# An antibody Fv against human double-stranded RNA-specific adenosine deaminase

The starting design was an antibody Fv that sat with its acidic loops against a basic face of a domain from human double-stranded RNA-specific adenosine deaminase. All structures and binding effects described here were computed, and none was measured.

Target: MGSSHHHHHHSSGLVPRGSHMEQRILKFLEELGEGKATTAHDLSGKLGTPKKEINRVLYSLAKKGKLQKEAGTPALWKIAVSTQ

Starting design: VH: EVQLVQSGAEVKKPGESLKISCKGSGYTFTEAQIGWVRQMPGKGLEWMGIIDPEDSDIRYSPSFQGQVTISADKSITTAYLQWSSLKASDTAMYYCARIPEYPETDELHWGQGTLVTVSS VL: DIVMTQTPLSSPVTLGQPASISCRSSQSLVASNGESDLYWLQQRPGQPPRLLIYEASKRASGVPDRFSGSGAGTDFTLKISRVEAEDVGVYYCMQDHGDTITFGGGTKVEIK

The predicted pose of the binder on its target:
């Protein structure tokens, strides 16, 4: 797990569906409220995790359809709306 | 296409100030970091520092901390490298590089370089 | 700081023969996505560096398939299957894993 290079040891072969950082980010965004978005900078500060690692996870979650990126300066991220 | 265009070559004397630039185009400027790299004559590449234009977060190499200032102006999509007082040992080629936030979505790109010559 | 150790310093190669360049990092470069934050760069004489390989093994756009990267974690290799005259230059490994970026010392590839 790469949320802190000095801490958190990896469990070989026991990587669950969605990393710990994925779950932390999803939880944070869900707790913001429906339709609310925030920046990678804000997530970095709130979760105590380098922004590079936050971005790595944000882009992965968007690729999986779990988050939406709103283009801008800065870009905004929110929980993706499920379509049925 | 992504392009990084650097300011032109400089000939300076020791003690003078200098600010060189790196203008990015062909991408959203705030979606990638800009790093500065020194190459002294006949030597390898040395990382100097990196700036994220989105929030102006800057990380310097320990060797360059306090020796240069890195900045960016996102309104004109330009990053800067600045010396307050040049030394002869600052004679080098200086490159900027665009470092993607996530390699799978984009690639590393380099500017053409700025030759800085500092001599009496 | 992550130290990058590159060997050999110089690789004179007969035209058409393979070349192999090694890079070792003082710390693991494995990122949270399981890939290694390792790049290979080519610098031809008088030119800026050019990206060849990212994530240890993935060729950048427009890079010939005679260039290949391998390895993970701390040990990495760049291979040129058949060296051509245009491959003359200095090759660098680069890491973008920690809080800093660092480069290997470079390997000069030249035709003997």
């Amino acid at each position: 797990m790469g949320s802190s290079h000095h801490h958190h040891h990896h469990s070989s072969g026991l990587v669950p569906r969605g990393s710990h950082m994925e779950q932390r980010i999803l939880k944070f965004l869900e707790e913001l409220g429906e339709g609310k978005a925030t920046t990678a900078h804000d997530l970095s500060g709130k979760l105590g995790t380098p922004k590079k690692e936050i971005n790595r996870v944000l882009y992965s979650l968007a690729k999986k359809g779990k988050l939406q990126k709103e283009a801008g300066t800065p870009a905004l991220w929110k929980i993706a709306v499920s379509t049925q | 296409e992504v392009q990084l265009v650097q300011s032109g070559a400089e000939v300076k004397k020791p003690g003078e100030s200098l600010k060189i630039s790196c203008k990015g185009s062909g991408y959203t400027f705030t979606e990638a970091q800009i790093g500065w790299v020194r190459q002294m004559p006949g030597k390898g590449l040395e990382w100097m520092g990196i700036i994220d234009p989105e929030d102006s977060d800057i990380r310097y190499s320990p060797s360059f901390q306090g020796q240069v200032t890195i900045s960016a102006d996102k309104s004109i999509t330009t990053a800067y490298l600045q010396w307050s007082s040049l030394k002869a040992s600052d004679t080098a080629m200086y490159y900027c590089a665009r470092i993607p936030e996530y390699p799978e979505t984009d690639e590393l790109h380099w500017g053409q370089g700025t030759l800085v010559t500092v001599s009496s | 700081d992550i130290v990058m150790t590159q060997t050999p310093l110089s690789s004179p190669v007969t035209l058409g023969q393979p070349a192999s360049i090694s890079c070792r990092s003082s710390q693991s470069l494995v990122a949270s996505n399981g890939e290694s934050d390792l790049y290979w760069l080519q610098q031809r004489p008088g030119q800026p560096p050019r990206l060849l390989i990212y994530e240890a093994s993935k060729r950048a756009s427009g890079v010939p398939d005679r260039f290949s990267g391998s390895g993970a974690g701390t040990d990495f290799t760049l291979k040129i299957s058949r060296v051509e005259a245009e491959d003359v230059g200095v090759y660098y490994c680069m890491q973008d894993h920690g809080d800093t970026i660092t480069f290997g010392g470079g390997t000069k590839v030249e035709i003997k």

Numbering runs sequentially along each chain, and "heavy" and "light" mark the binder's residues.

In CDR-H2, heavy D52, E54 and D55 formed salt bridges with target K51. In CDR-H3, heavy Y102 lay against target R56 and Y59. Light D37 and D96 paired with target R56 and K52, respectively, while heavy E31 and E104 reached target K69 and K63. Each variant was built on the best design so far, called the template.

## The heavy-chain loops and target K51, N55 and R56

Let's talk about heavy T30D, in CDR-H1. It left predicted binding about the same. The threonine had rested against T73 in a target loop, but the aspartate variant could not be placed reliably, so its contacts were unknown. The template kept threonine.

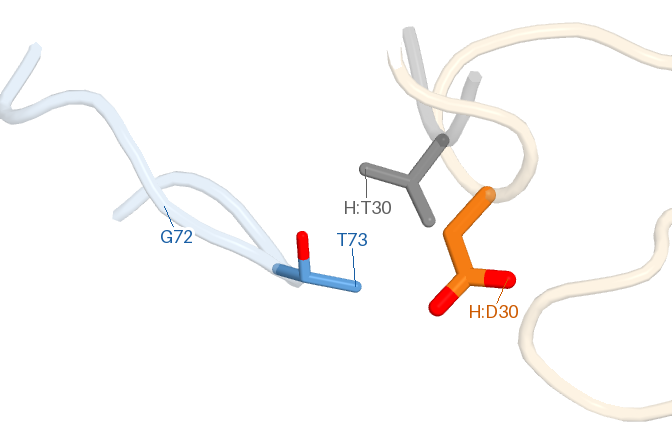
Heavy T30D beside target G72 and T73, with the old side chain gray, the new one orange and target residues blue. Dashes in these pictures mark polar contacts in a single prediction; the text goes by what most predictions agree on, which may be fewer bonds.

On the next prediction, heavy E101D in CDR-H3 made binding little different. The glutamate had touched target N55 and hydrogen-bonded to it, whereas the shorter aspartate kept only the packing. That suggested the bond was worth little in this setting, and the mutation was not kept.

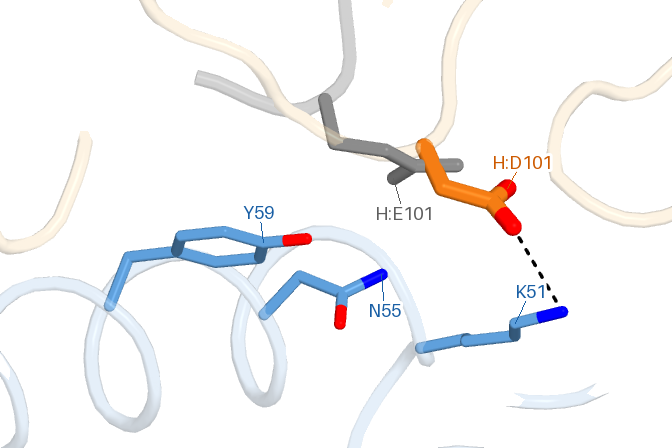
Heavy E101D with target K51, N55 and Y59.

Computed affinity following heavy Y102W plus light D37Q, in CDR-L1, turned out essentially unchanged. The tryptophan leaned on target Y59 but lost the tyrosine's contact with target R56. The glutamine replaced a salt bridge to that arginine with a hydrogen bond and packing. Light D96 also gained a salt bridge and a backbone hydrogen bond to target R56, and the light G98 backbone bonded to target K52. Gains and losses may have cancelled, and the template stayed put.

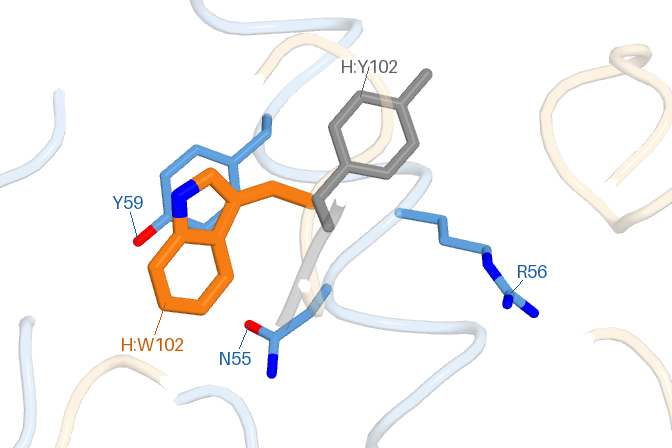
Heavy Y102W with target N55, R56 and Y59.

In CDR-H2, heavy E54N left modelled binding roughly as it was. The glutamate had paired with target K51, rested on target P74 and hydrogen-bonded to the backbone of target A75. No dependable pose emerged to show how the neutral amide coped, and it was set aside.

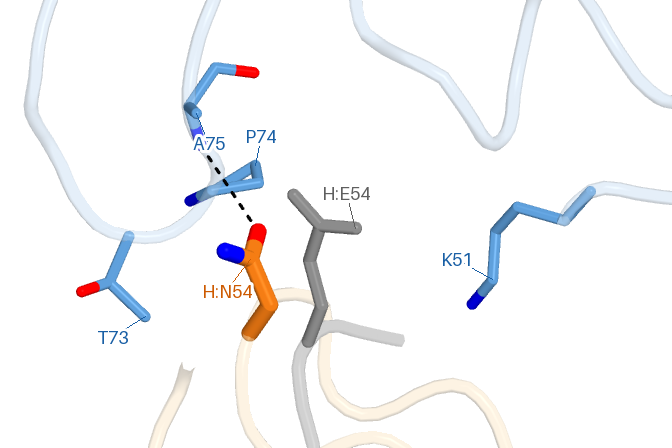
Heavy E54N with target K51, T73, P74 and A75.

Now take heavy D55N with heavy D106G. The pair made no clear difference to predicted binding and was not adopted. Heavy D55 had a salt bridge to target K51, plus packing and a hydrogen bond with target H41, while heavy D106 in CDR-H3 had no lasting contact. The variant's placement was too uncertain to interpret.

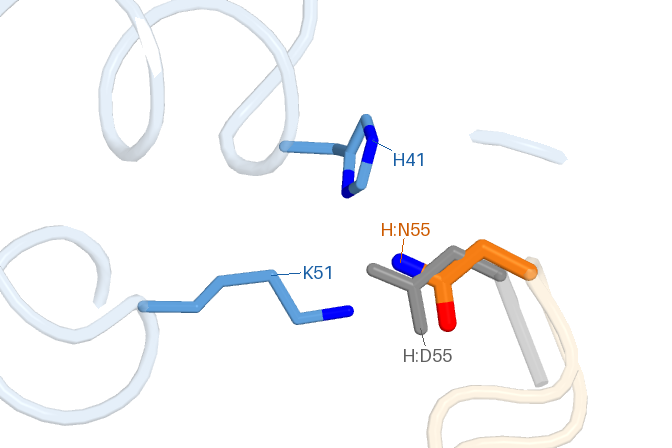
Heavy D55N, laid onto the earlier design's pose, with target H41 and K51.

By prediction, heavy Y102W alone made binding stronger, and this variant became the template. Where the tyrosine had covered target R56 and Y59, the larger indole also reached target N55, plausibly fitting more of the helix surface. The pose shifted: heavy D52 gained a hydrogen bond to target H41, and heavy E101 met target K51 and bonded to the backbone of target K52. Heavy T30, E31 and E54 lost their links to target T73, K69 and K51, respectively. In hindsight, light D37Q had probably masked the tryptophan's benefit.

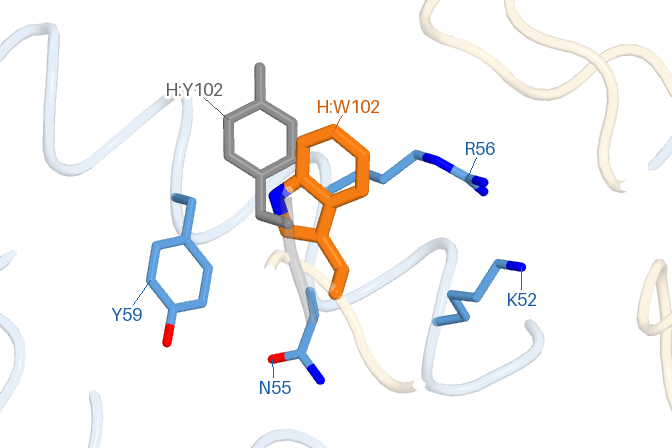
Heavy Y102W with target K52, N55, R56 and Y59.

## The rim near target H41 and T73, and the flanks of CDR-H3

Predicted affinity following heavy D57Y, in CDR-H2, turned out lower, so it was dropped. The aspartate had no steady partner on the target, and the variant gave no trustworthy pose. The contacts therefore offered no explanation.

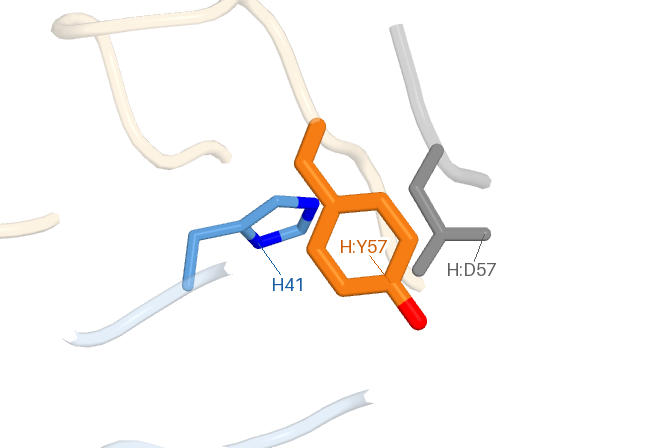
Heavy D57Y with target H41.

Back in CDR-H1, heavy T30M weakened modelled binding and was discarded. By now the threonine only grazed target K51 and T73, and the methionine variant could not be positioned with confidence. Since aspartate had been tolerated earlier, a long hydrophobic side chain may have been a poor match for this edge.

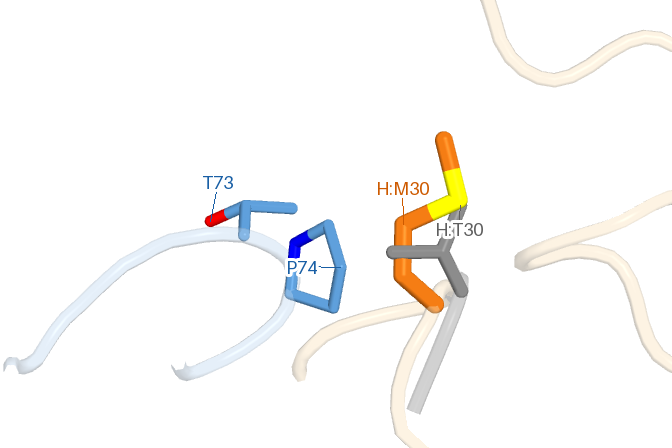
Heavy T30M, laid onto the earlier design's pose, with target T73 and P74.

Let's turn to heavy D57H with heavy T105P. Together they helped predicted binding, and both entered the template. Neither position held a steady target contact before or after. Proline might have stiffened CDR-H3, and histidine might have suited the space near target H41 better than tyrosine, but neither mutation was tested alone.

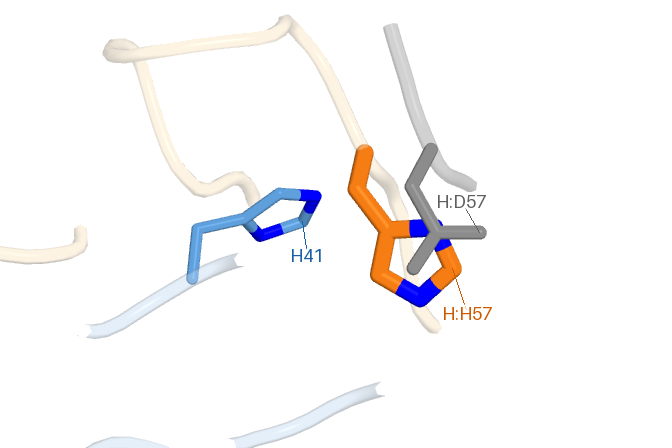
Heavy D57H with target H41.

On this template, heavy I99G was predicted to make binding weaker and was not kept. Neither residue at this position, at the base of CDR-H3, engaged the target, although heavy E101 gained a hydrogen bond to target N55. The contacts did not account for the loss, which may have come through loop shape.

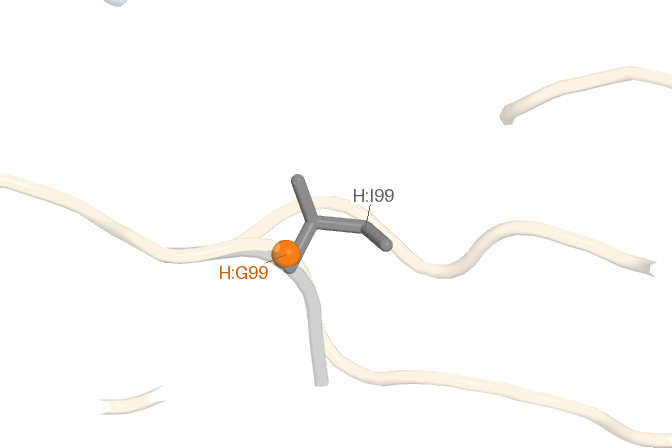
Heavy I99G, with no target residue close enough to be drawn.

## CDR-H2, CDR-H3 and the target's K51–K52 pair

Computed affinity following heavy P53L, E101D and D106E turned out higher, and all three were carried forward. Heavy D101 kept the glutamate's packing against target K52 and added a hydrogen bond to target N55. Heavy positions 53 and 106 had no stable contact in either form. The new bond was a tempting explanation, but heavy E101D alone had been neutral on the starting design, so the credit belonged to the set.

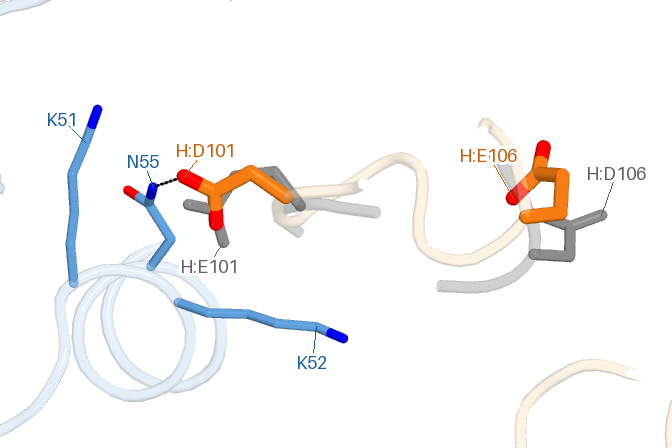
Heavy E101D and D106E with target K51, K52 and N55.

Within the acidic cluster of CDR-H2, heavy D52L left expected binding about where it was. Leucine traded the salt bridge with target K51 for packing against target H41 and K51. The pose moved, costing heavy E54 its salt bridge to that lysine and heavy D101 its contact with target K52. Nonpolar contact may have made up for the lost charge pairing. The template retained aspartate.

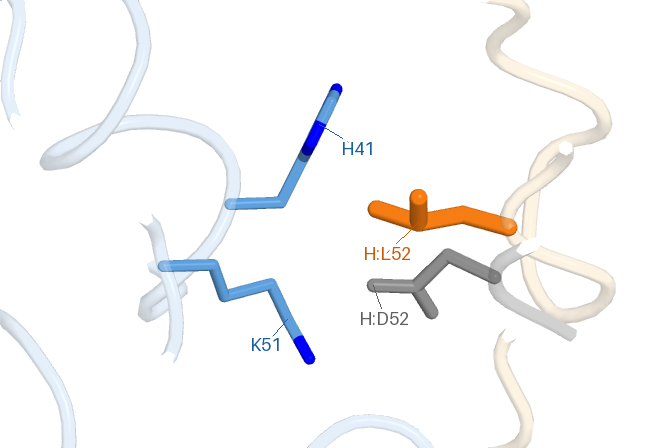
Heavy D52L with target H41 and K51.

Let's revisit heavy I99G. This time it helped predicted binding and joined the template. The position still made no steady contact, heavy D55 lost its hydrogen bond to target H41, and heavy D101 let go of target K52 and N55. None of that explained a gain. Heavy P53L, E101D and D106E had arrived since the earlier attempt, so glycine's flexibility perhaps paid off only in those altered loops.

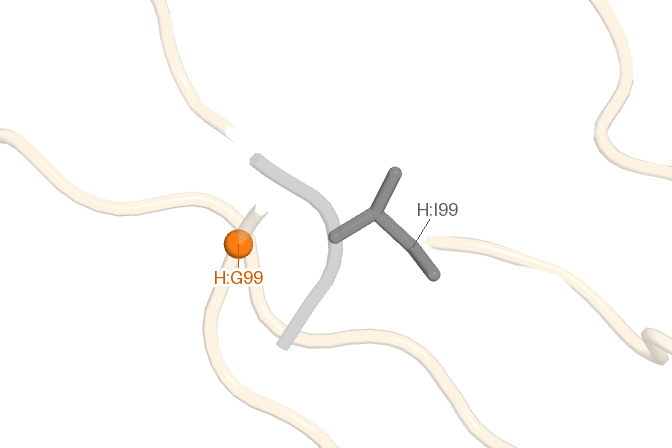
Heavy I99G, with no target residue near enough to appear.

As modelled, heavy E54R with light D96E, in CDR-L3, made binding far weaker, and both were rejected. Heavy E54 had engaged target K51, P74 and A75, and light D96 had packed and formed a salt bridge with target K52. The variant had no reliable pose. Arginine could have repelled target K51, and the longer glutamate could have spoiled the pairing with target K52, but the effects could not be separated.

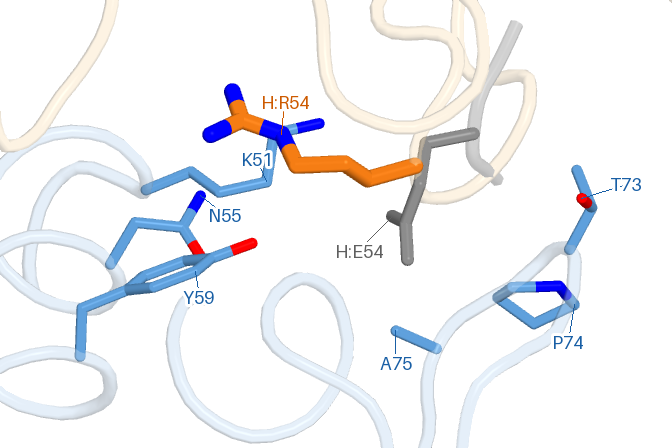
Heavy E54R with target K51, N55, Y59, T73, P74 and A75.

Predicted affinity following heavy D55H came out lower, and the template stood. The aspartate had touched target H41 and paired with target K51, whereas histidine lay against target T39, H41 and P74 with no salt bridge. Target K51 picked up heavy Q33 and D101 but lost heavy E54. Heavy H57 also lost a hydrogen bond it had by then formed to target H41. The new contacts apparently did not repay the disruption of CDR-H2.

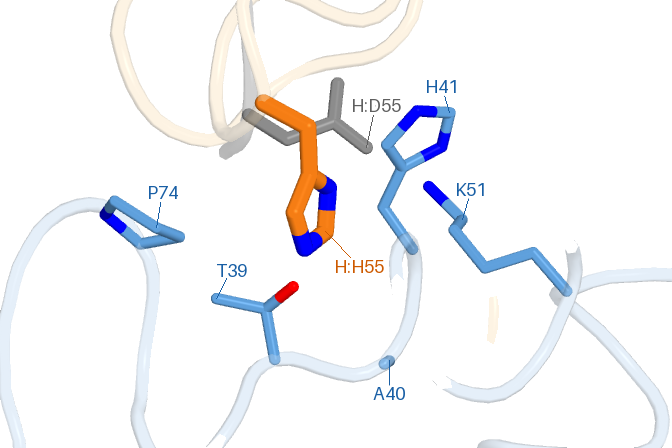
Heavy D55H with target T39, A40, H41, K51 and P74.

## The interface as a whole

The best design carried heavy P53L, D57H, I99G, E101D, Y102W, T105P and D106E, with the light chain unchanged. It was predicted to bind far better than the starting design, with moderate confidence in the modelled interface.

Best design: VH: EVQLVQSGAEVKKPGESLKISCKGSGYTFTEAQIGWVRQMPGKGLEWMGIIDLEDSHIRYSPSFQGQVTISADKSITTAYLQWSSLKASDTAMYYCARGPDWPEPEELHWGQGTLVTVSS VL: DIVMTQTPLSSPVTLGQPASISCRSSQSLVASNGESDLYWLQQRPGQPPRLLIYEASKRASGVPDRFSGSGAGTDFTLKISRVEAEDVGVYYCMQDHGDTITFGGGTKVEIK

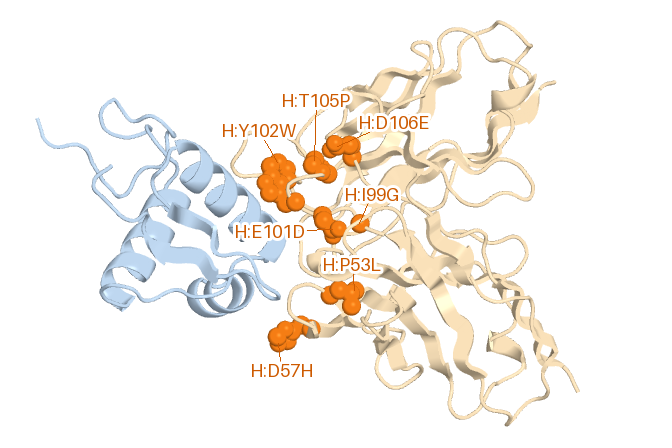
The whole final complex, with the target pale blue, the binder pale orange and side chains that differ from the start as orange spheres.

The predictions favored a broad aromatic on the target's helix, with acids around the neighbouring basic residues. Tryptophan at heavy 102 helped on its own and ended up across target K52, N55, R56 and Y59, with heavy P103 also against that tyrosine. Heavy D52, E54 and D55 surrounded target K51, and heavy H57 packed and hydrogen-bonded with target H41. Light D37 paired with target K52 and R56, light D96 and Y39 also held target K52, and light S32 bonded to target E53.

Individual CDR-H2 acids could give way to certain neutral residues at little predicted cost, though without gain. The changes to avoid were heavy D55H, D57Y and T30M, and above all heavy E54R combined with light D96E. Away from direct contact, the predictions favored heavy P105, L53 and E106 as parts of their respective sets, and glycine at heavy 99 only once heavy L53, D101 and E106 were in place.